# Binding a Streptomyces transferase with an antibody Fv

The surface that the antibody covered on this Streptomyces transferase was built mostly of strands and loops, with charged and polar side chains surrounding a few small hydrophobic patches. All structures and binding effects described here were predicted by computation rather than measured.

Target: MHDQRERTGPAHAEVAEVWPRDGRIRVIGHAVGAPSGTGTLVVRLRGAEDTELRLPAEGRDTRFEAAVPLAELAAATPDGERVWDLYLAPDGHDGTLRLGRHLDDVRGKKKIFTYPAQRAAGREFEPYYTVQDNLSIACDRGGGR

Starting design: VH: QVQLQESGPGLVKPSETLSLTCTVSGFSDINLWIHWVRQAPGKGLEWLGVINLKGRKLYNTPFTSRLTISVDTSKNQFSLKLSSVTAADTAVYYCARTYDDALDHWGQGTLVTVSS VL: EIVLTQSPDFQSVTPKEKVTITCRASQSVIGELHWYQQKPDQSPKLLIKHATTLMSGIPSRFSGSGSGTDFTLTINSLEAEDAATYYCQQTLDYPLTFGQGTKLEIK

Backbone model:
């Protein structure tokens, strides 16, 4: 389910920090176009949109913080190269907000914001930014290491 | 309902500058990226570059010296200028927008012929 | 630059047959691979995003599969209206690139 709006201004989950370590991927950011950052981080498998993990997003005002445990992600990831997309479902907001990094002036985000991969249960997980500057997680990119 | 429409001259003389405009309507502006793609007669699709509403842009490498892509957010217009054109630049030029990284809406395209 | 190679370049097919078009990437594109249909004198039309997700309004006879470097577009029971050129496209990394195209004609 994607959040479609007429032109009322941008609504998304703006990523500030990504911490891919200690067997998890921790994300800190702000809900934009929603009153609160508290809610649920929704991690959806591409190509199987009914496959998702739902994790608590703890917030203060519009700020949110959430973590994706790689053990859970590995257990839910089918064989092969896979991608998970990240969304925030704020409490009291209809729909989900795509996590992305759109409000800073950094150009070439895919090449500047690179993250190390982590291994869990024989799988390798790496956060990355799409060509639209949205945050996703690759599993076994390039056939693994 | 997103709609894109290209406009510009159909004929451009060699060595001159090709100028096109893409007018975009019916969009949410949260993450609008407009791509330019061209297709020479009988040939495949060639990606030229991209720009978003904040003016962040990238060009395909062969075009970096000749191509300028810009946006006027007050008019919802995206512009392409390609300088020093030759017959090799004859093509249908498309603008298209991304949704989940794929180009889900395309303009109808406009043919630009480079001829004396 | 990620090069996409489609196979075949051209195929003449009989209605109701199954058609398979492949796209091979020079390096992994994970699942950032999309398929477009272009009929003569028309703009390309997105059929499938992210390798496998069928776009709304596209007939269910179309499907996509694959990940990494090897991708397939399948038309399970070809209709005459499916005569077109098909392109794969990767959006993992800039510059964005298309395959060279596969032209399908109806016998």
């Amino acid at each position: 389910m994607h959040d479609q709006r007429e032109r009322t201004g941008p609504a998304h989950a703006e990523v500030a920090e990504v911490w891919p370590r200690d067997g998890r991927i921790r994300v800190i950011g702000h809900a934009v176009g929603a009153p609160s950052g508290t809610g649920t981080l929704v991690v959806r498998l591409r190509g199987a949109e009914d496959t998702e993990l739902r994790l608590p997003a703890e917030g203060r005002d519009t700020r949110f913080e959430a973590a994706v445990p790689l053990a859970e992600l590995a257990a839910a990831t089918p064989d092969g190269e896979r991608v998970w997309d990240l969304y925030l479902a704020p409490d009291g907001h209809d729909g989900t907000l795509r996590l992305g990094r759109h409000l800073d002036d950094v150009r070439g985000k895919k090449k500047i914001f690179t993250y190390p991969a982590q291994r869990a249960a024989g799988r390798e997980f790496e956060p990355y930014y799409t060509v639209q500057d949205n945050l996703s997680i690759a599993c076994d990119r390039g056939g693994g290491r | 309902q997103v709609q894109l429409q290209e406009s510009g001259p159909g004929l451009v003389k060699p060595s001159e500058t090709l100028s096109l405009t893409c007018t975009v309507s019916g969009f949410s502006d949260i993450n609008l990226w407009i791509h330019w793609v061209r297709q020479a007669p009988g040939k495949g699709l060639e990606w030229l570059g991209v720009i978003n509403l904040k003016g962040r842009k990238l060009y395909n490498t062969p075009f970096t010296s000749r191509l300028t892509i810009s946006v006027d957010t007050s008019k919802n217009q995206f512009s392409l200028k390609l300088s020093s054109v030759t017959a090799a630049d004859t093509a249908v030029y498309y603008c298209a927008r991304t949704y989940d990284d794929a180009l889900d809406h395309w303009g109808q395209g406009t043919l630009v012929t480079v001829s004396s | 630059e990620i090069v996409l190679t489609q196979s075949p370049d051209f195929q003449s097919v009989t209605p109701k047959e199954k058609v398979t078009i492949t796209c091979r990437a020079s390096q992994s594109v994970i699942g950032e691979l999309h398929w477009y249909q272009q009929k003569p004198d028309q703009s390309p039309k997105l059929l499938i995003k992210h390798a496998t997700t069928l776009m709304s309004g596209i007939p269910s006879r179309f499907s996509g599969s694959g990940s990494g470097t090897d991708f397939t577009l399948t038309i399970n029971s070809l209709e005459a209206e499916d005569a077109a050129t098909y392109y794969c496209q990767q959006t993992l990394d800039y510059p964005l690139t298309f395959g060279q195209g596969t032209k399908l004609e109806i016998k």

Residues are numbered sequentially along each chain, not by an antibody numbering scheme.

## The heavy-chain loops and their neighbours

The first variant carried heavy-chain T98->M in CDR-H3, where threonine had hydrogen-bonded to target Q132 and rested against it. With this change, the Fv was predicted to be a stronger binder than the starting design. Methionine packed against both target V131 and Q132 and bonded to Q132 through its backbone, while light-chain D93 gained a salt bridge to target K110. The longer nonpolar side chain probably covered this loop better, and M98 was carried forward.

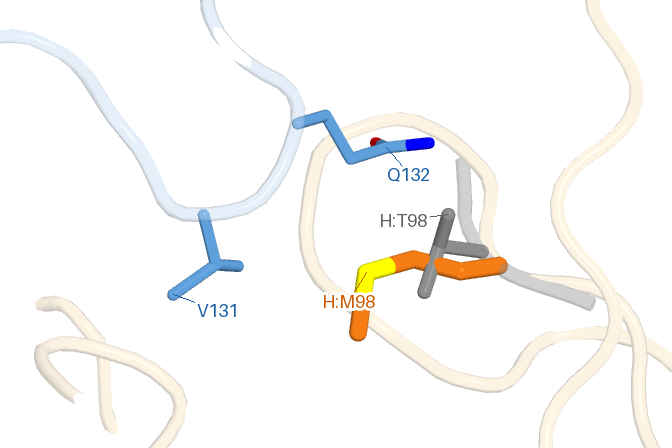
Heavy-chain T98->M beside target V131 and Q132, with the old side chain gray, the new one orange and target residues blue. Only one of the repeated predictions is pictured each time, with dashes for its possible hydrogen bonds; the discussion ignores those that don't recur across predictions.

Next came heavy-chain I30->T / light-chain T52->N / light-chain T91->R. The isoleucine had packed against target P10, and the two threonines had grazed target G47 and V131, respectively. Placed in the best design so far, these changes shifted predicted binding sharply for the worse. No reliable pose emerged, so the loss could not be traced to any one change or contact.

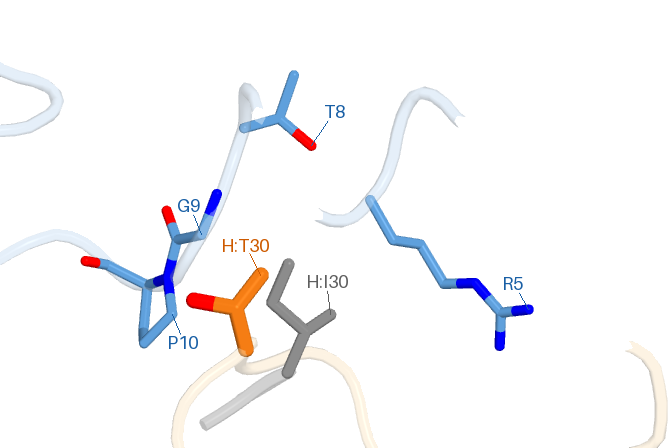
Heavy-chain I30->T near target G9 and P10, with the variant laid onto the earlier design's pose.

Heavy-chain D100->P replaced a CDR-H3 residue whose backbone had hydrogen-bonded to target Q132. Modelled engagement of the target waned greatly. Proline only brushed target Q132 and N134, heavy-chain M98 left target V131, and heavy-chain D101 lost its hold on target T130. Proline lacks an amide hydrogen and restricts the backbone, so it probably disturbed the loop's shape along with its bonding.

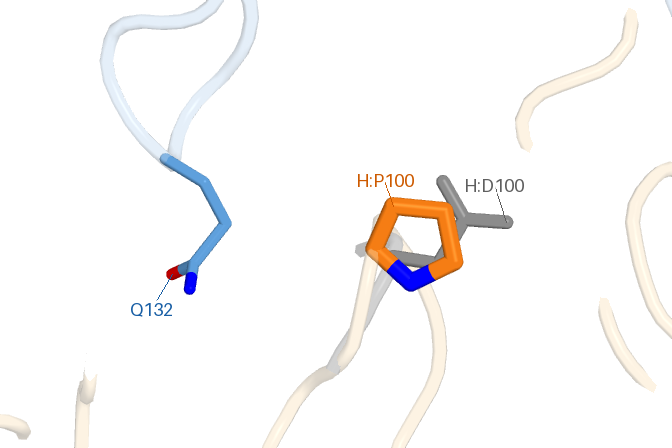
Heavy-chain D100->P beside target Q132.

In CDR-H2, heavy-chain R56->I removed an arginine that had formed a salt bridge with target D133 but also sat near the positive target K109. Carrying it, the Fv probably bound no differently from the best design so far. Isoleucine lay against target D105 and R107. New packing and relief from repulsion may have just offset the lost salt bridge, and the change was not kept.

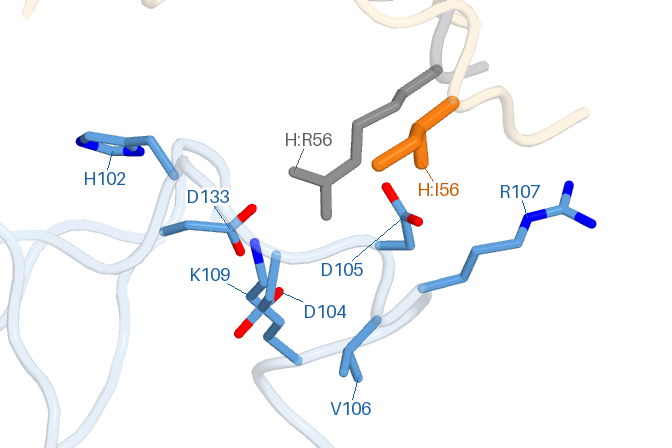
Heavy-chain R56->I among target D105, R107, K109 and D133.

The same change returned in heavy-chain R56->I / heavy-chain K57->T / light-chain T91->S. Unlike its neighbour R56, heavy-chain K57 had made no steady contact, while light-chain T91 had skimmed target V131. Together the changes produced a large favorable shift in predicted binding, and all three were carried forward.

Heavy-chain I56 packed against target R107, heavy-chain T57 grazed it, and light-chain S91 still skimmed target V131. Heavy-chain N31 gained hydrogen bonds to target Q132 and N134, although bonds to target T130, Y128 and E81 disappeared and heavy-chain D100 approached the like-charged target D85. Since I56 alone had been neutral, the gain presumably needed one or both of its partners, but the contacts did not show why.

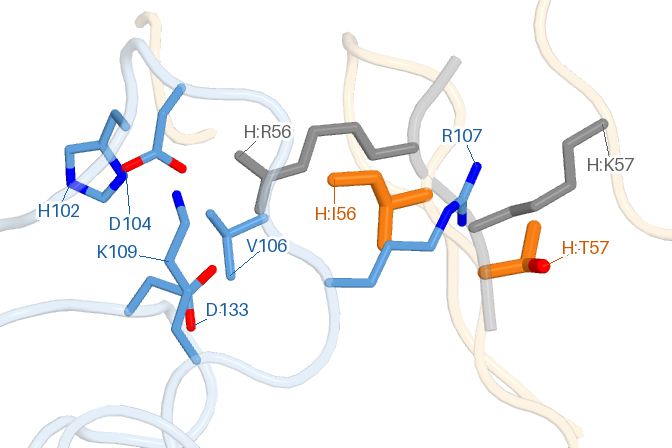
Heavy-chain R56->I / K57->T near target R107, K109 and D133.

Heavy-chain D100->E lengthened the acidic residue that lay near target D85 and bonded through its backbone to target Q132. Computed engagement persisted essentially unchanged. Glutamate kept that bond and avoided the close approach to D85, while heavy-chain N31 lost a bond to the backbone of target Q132. Side-chain length seemed to matter little, and aspartate stayed.

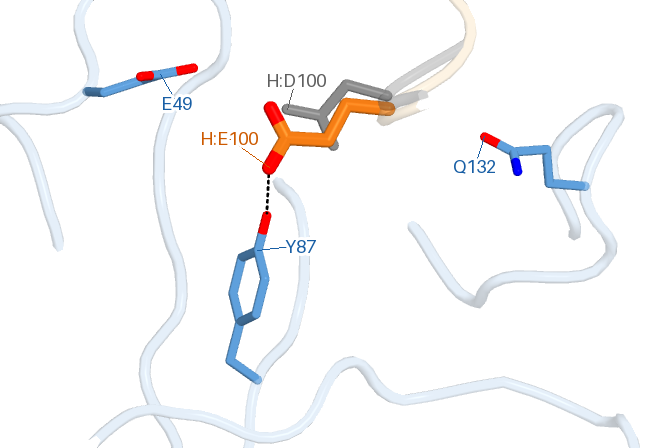
Heavy-chain D100->E with target E49, Y87 and Q132.

## The CDR1 loops and light-chain CDR3

Light-chain G31->I added a side chain in CDR-L1, where glycine had made no lasting target contact. Carrying it, the Fv was probably a stronger binder than the best design so far. Isoleucine packed against target R46 and V83, apparently filling vacant space beside the valine and the hydrocarbon stem of the arginine. This change was carried forward.

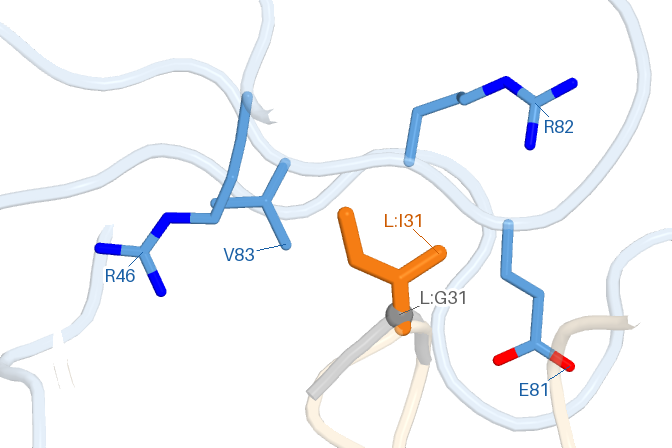
Light-chain G31->I beside target R46 and V83.

Light-chain Y94->F removed the hydroxyl from a CDR-L3 tyrosine that had rested on target V131 and hydrogen-bonded to its backbone. The change left predicted binding about where it was and was not adopted. Phenylalanine kept the packing without the bond, and heavy-chain I56 slipped off target R107. The hydroxyl probably added little, as often happens when water can serve as an alternative partner.

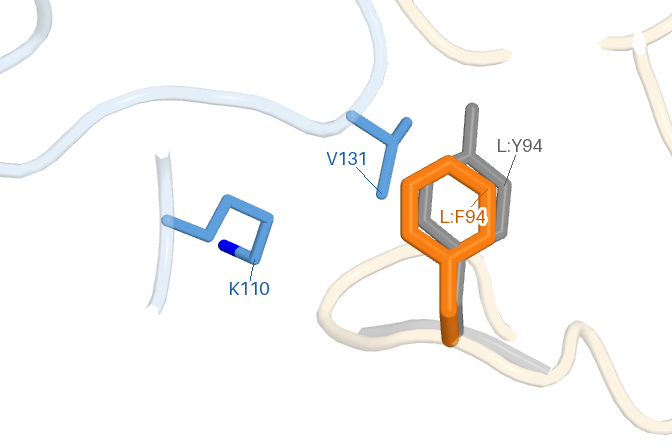
Light-chain Y94->F beside target K110 and V131.

Heavy-chain N31->T altered a CDR-H1 residue that had packed against target H102 and hydrogen-bonded to target Q132 and N134. Engagement was predicted to hold steady. Threonine merely grazed Q132, which suggested that the asparagine's contacts were worth less than they appeared. N31 remained in place.

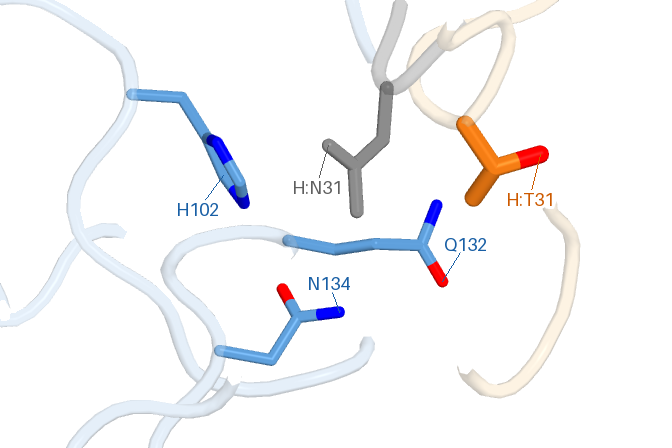
Heavy-chain N31->T near target H102, Q132 and N134.

Light-chain I30->Y enlarged a CDR-L1 residue that had nestled among target E81, R82, V83 and R141. With tyrosine there, the Fv was expected to be a far weaker binder than the best design so far. The ring touched target E81, R141 and G142 but no longer R82 or V83. Light-chain S28 lost its bond to target E81, and light-chain I31 and E32 stopped packing against target R46. The ring was probably too bulky for the site and displaced the loop.

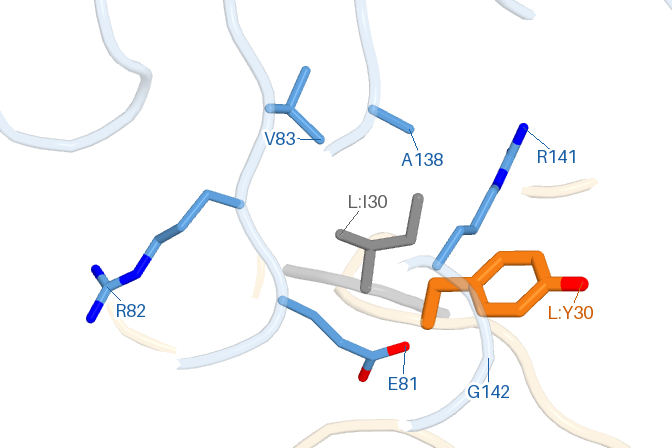
Light-chain I30->Y among target E81, V83, R141 and G142.

## The CDR3 loops and the surrounding rim

Heavy-chain D101->V / light-chain S28->N / light-chain H50->E spanned three loops. The aspartate had formed a salt bridge with target R46, packed against target T130 and V131, and bonded through its backbone to target Q132. The serine had bonded to target E81, and the histidine had leaned on R46. Modelled engagement fell steeply.

Heavy-chain V101 scarcely reached target R46, and heavy-chain M98 and D100 also lost their backbone bonds to target Q132. Light-chain N28 kept the bond to target E81 and touched target G142, while light-chain E50 paired with R46 but lay near the acidic target D85. Loosening of CDR-H3 was a plausible cause, although no variant isolated the valine.

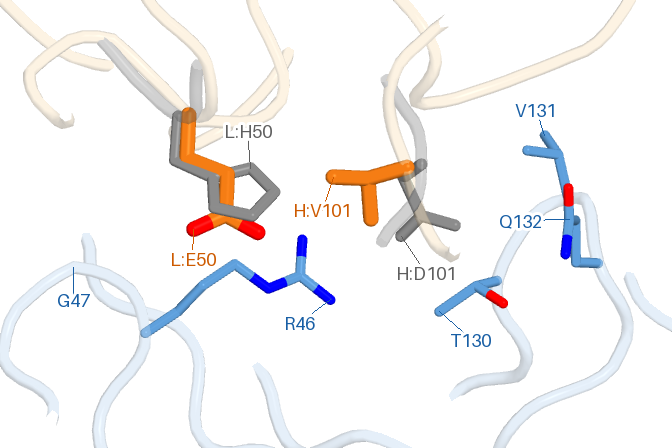
Heavy-chain D101->V / light-chain H50->E around target R46, T130, V131 and Q132.

Heavy-chain Y99->L changed a CDR-H3 residue that had only brushed target Q132. Carrying it, the Fv probably bound much like the best design so far. Leucine made the same glancing contact, so the position appeared to contribute little directly, and tyrosine was retained.

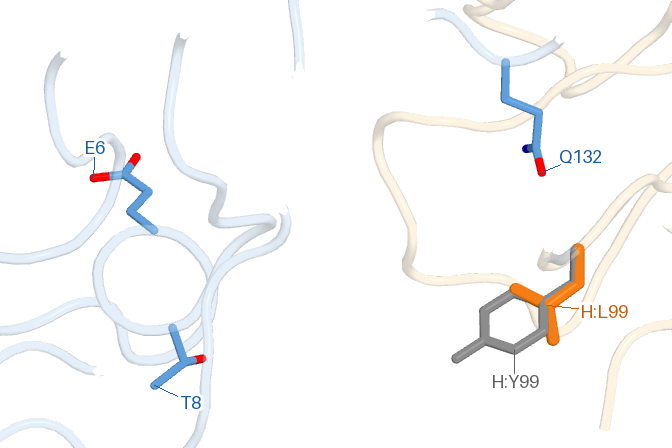
Heavy-chain Y99->L near target E6, T8 and Q132.

In heavy-chain S28->G / light-chain S91->N / light-chain D93->G, the first serine had grazed target T8, G9 and P10, and the second target V131. The aspartate had formed salt bridges with target K110 and R141. The combination shifted predicted binding unfavorably. Heavy-chain G28 made no steady contact, and light-chain N91 packed against target V131 as heavy-chain D101 left it. Light-chain G93 gave up both salt bridges, a likely cost that could not be separated from the other changes.

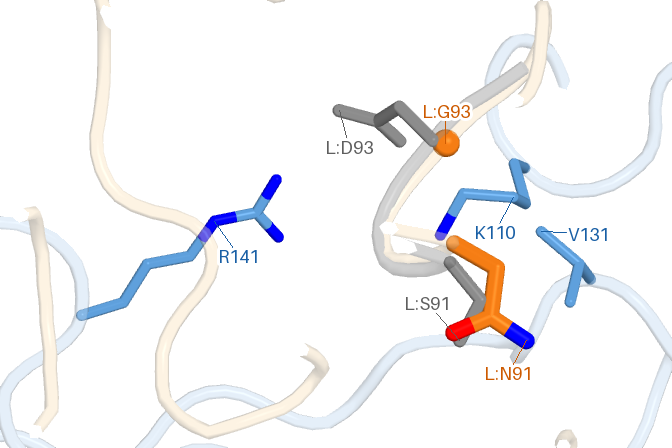
Light-chain S91->N / D93->G near target K110, V131 and R141.

Heavy-chain D100->Y put an aromatic ring on the residue whose backbone had bonded to target Q132. Predicted engagement stayed level, and the change was not kept. Tyrosine preserved that bond and added packing and a hydrogen bond with target Y87, to no evident benefit. As with glutamate and proline, the backbone seemed to be what counted.

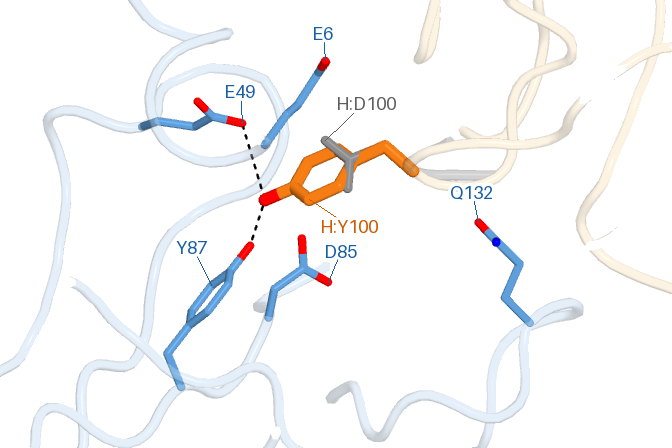
Heavy-chain D100->Y with target D85, Y87 and Q132.

Heavy-chain I30->L / light-chain H50->Q / light-chain Y94->Q replaced an isoleucine that had skimmed target G9, P10 and H12, a histidine resting on target R46, and the tyrosine bonded to target V131. This Fv was probably a weaker binder than the best design so far. Leucine packed against target G9 and P10, and the glutamines still touched R46 and V131, though without the tyrosine's hydrogen bond. Heavy-chain N31 lost its backbone bond to target Q132. Flexible glutamines may have been poor substitutes for flat rings, but none of these changes was tested alone.

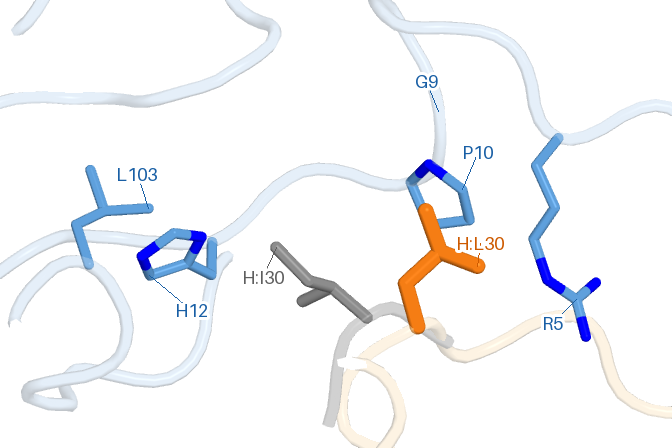
Heavy-chain I30->L beside target G9, P10 and H12.

Light-chain S91->R placed a long, positive side chain where serine had lightly touched target V131. In the best design so far, it shifted computed binding strongly for the worse. Arginine also barely reached V131, while heavy-chain D101 lost its packing there and, with heavy-chain D100, formed salt bridges to target R98. The bulky newcomer probably rearranged the adjacent CDR-H3, and it may also have harmed the earlier combination that contained it.

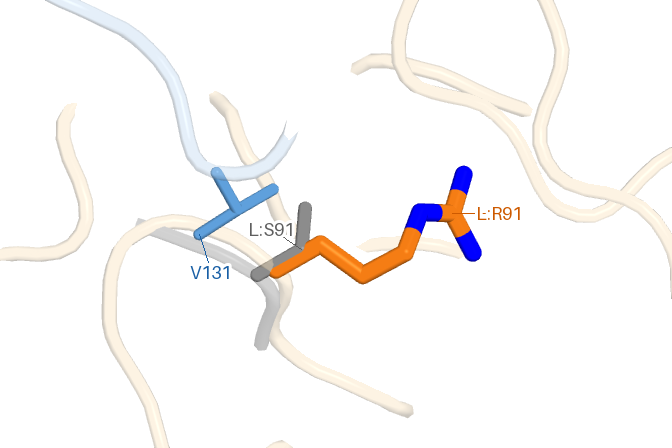
Light-chain S91->R beside target V131.

Heavy-chain T57->Y / heavy-chain D100->H / light-chain I30->D changed residues that had, respectively, grazed target R107, bonded to target Q132, and packed among target E81, R82, V83 and R141. Predicted engagement waned. Tyrosine packed against R107 and hydrogen-bonded to it, and histidine kept the backbone bond to Q132. Light-chain D30 still touched V83 and formed a salt bridge with R141, but it sat near the acidic E81, and light-chain D93 lost both its salt bridges. Repulsion and competition for target R141 were possible causes, though the three effects were not separated.

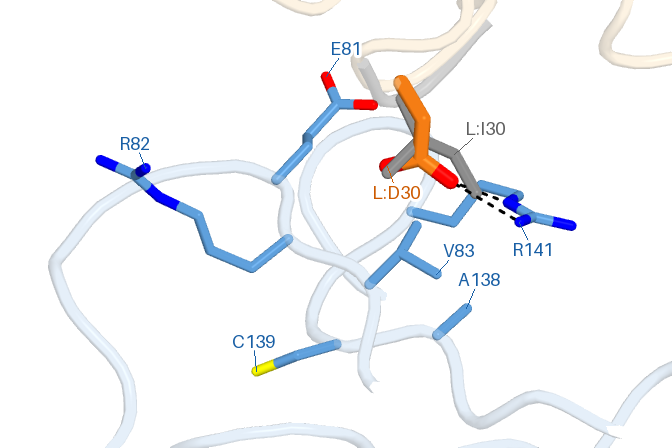
Light-chain I30->D among target E81, V83 and R141.

## The whole interface

The best design overall carried heavy-chain R56->I / K57->T / T98->M and light-chain G31->I / T91->S. It was predicted to bind far better than the starting design, and its interface was modelled with confidence.

Final design: VH: QVQLQESGPGLVKPSETLSLTCTVSGFSDINLWIHWVRQAPGKGLEWLGVINLKGITLYNTPFTSRLTISVDTSKNQFSLKLSSVTAADTAVYYCARMYDDALDHWGQGTLVTVSS VL: EIVLTQSPDFQSVTPKEKVTITCRASQSVIIELHWYQQKPDQSPKLLIKHATTLMSGIPSRFSGSGSGTDFTLTINSLEAEDAATYYCQQSLDYPLTFGQGTKLEIK

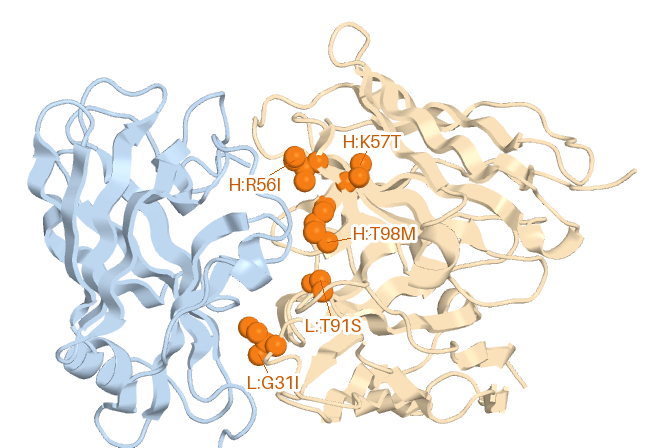
The whole final complex, with the target pale blue, the binder pale orange and side chains that differ from the start as orange spheres.

The predictions favored nonpolar packing at two sites: methionine at heavy-chain 98 over target V131 and Q132, and isoleucines at light-chain 30 and 31 around target V83. They also appeared to favor aspartate at heavy-chain 101, facing target R46, and at light-chain 93, facing target K110 and R141, although that evidence came from combined changes. The same caution applied to rings at light-chain 50 and 94, and to heavy-chain I56 and T57 near target R107 together with a small serine at light-chain 91.

Heavy-chain 31, 99 and 100 tolerated some variety, provided that position 100 kept its backbone bond to target Q132. The predictions argued most clearly against proline at heavy-chain 100, tyrosine at light-chain 30 and arginine at light-chain 91, and more tentatively against new acidic side chains beside target E81 or D85.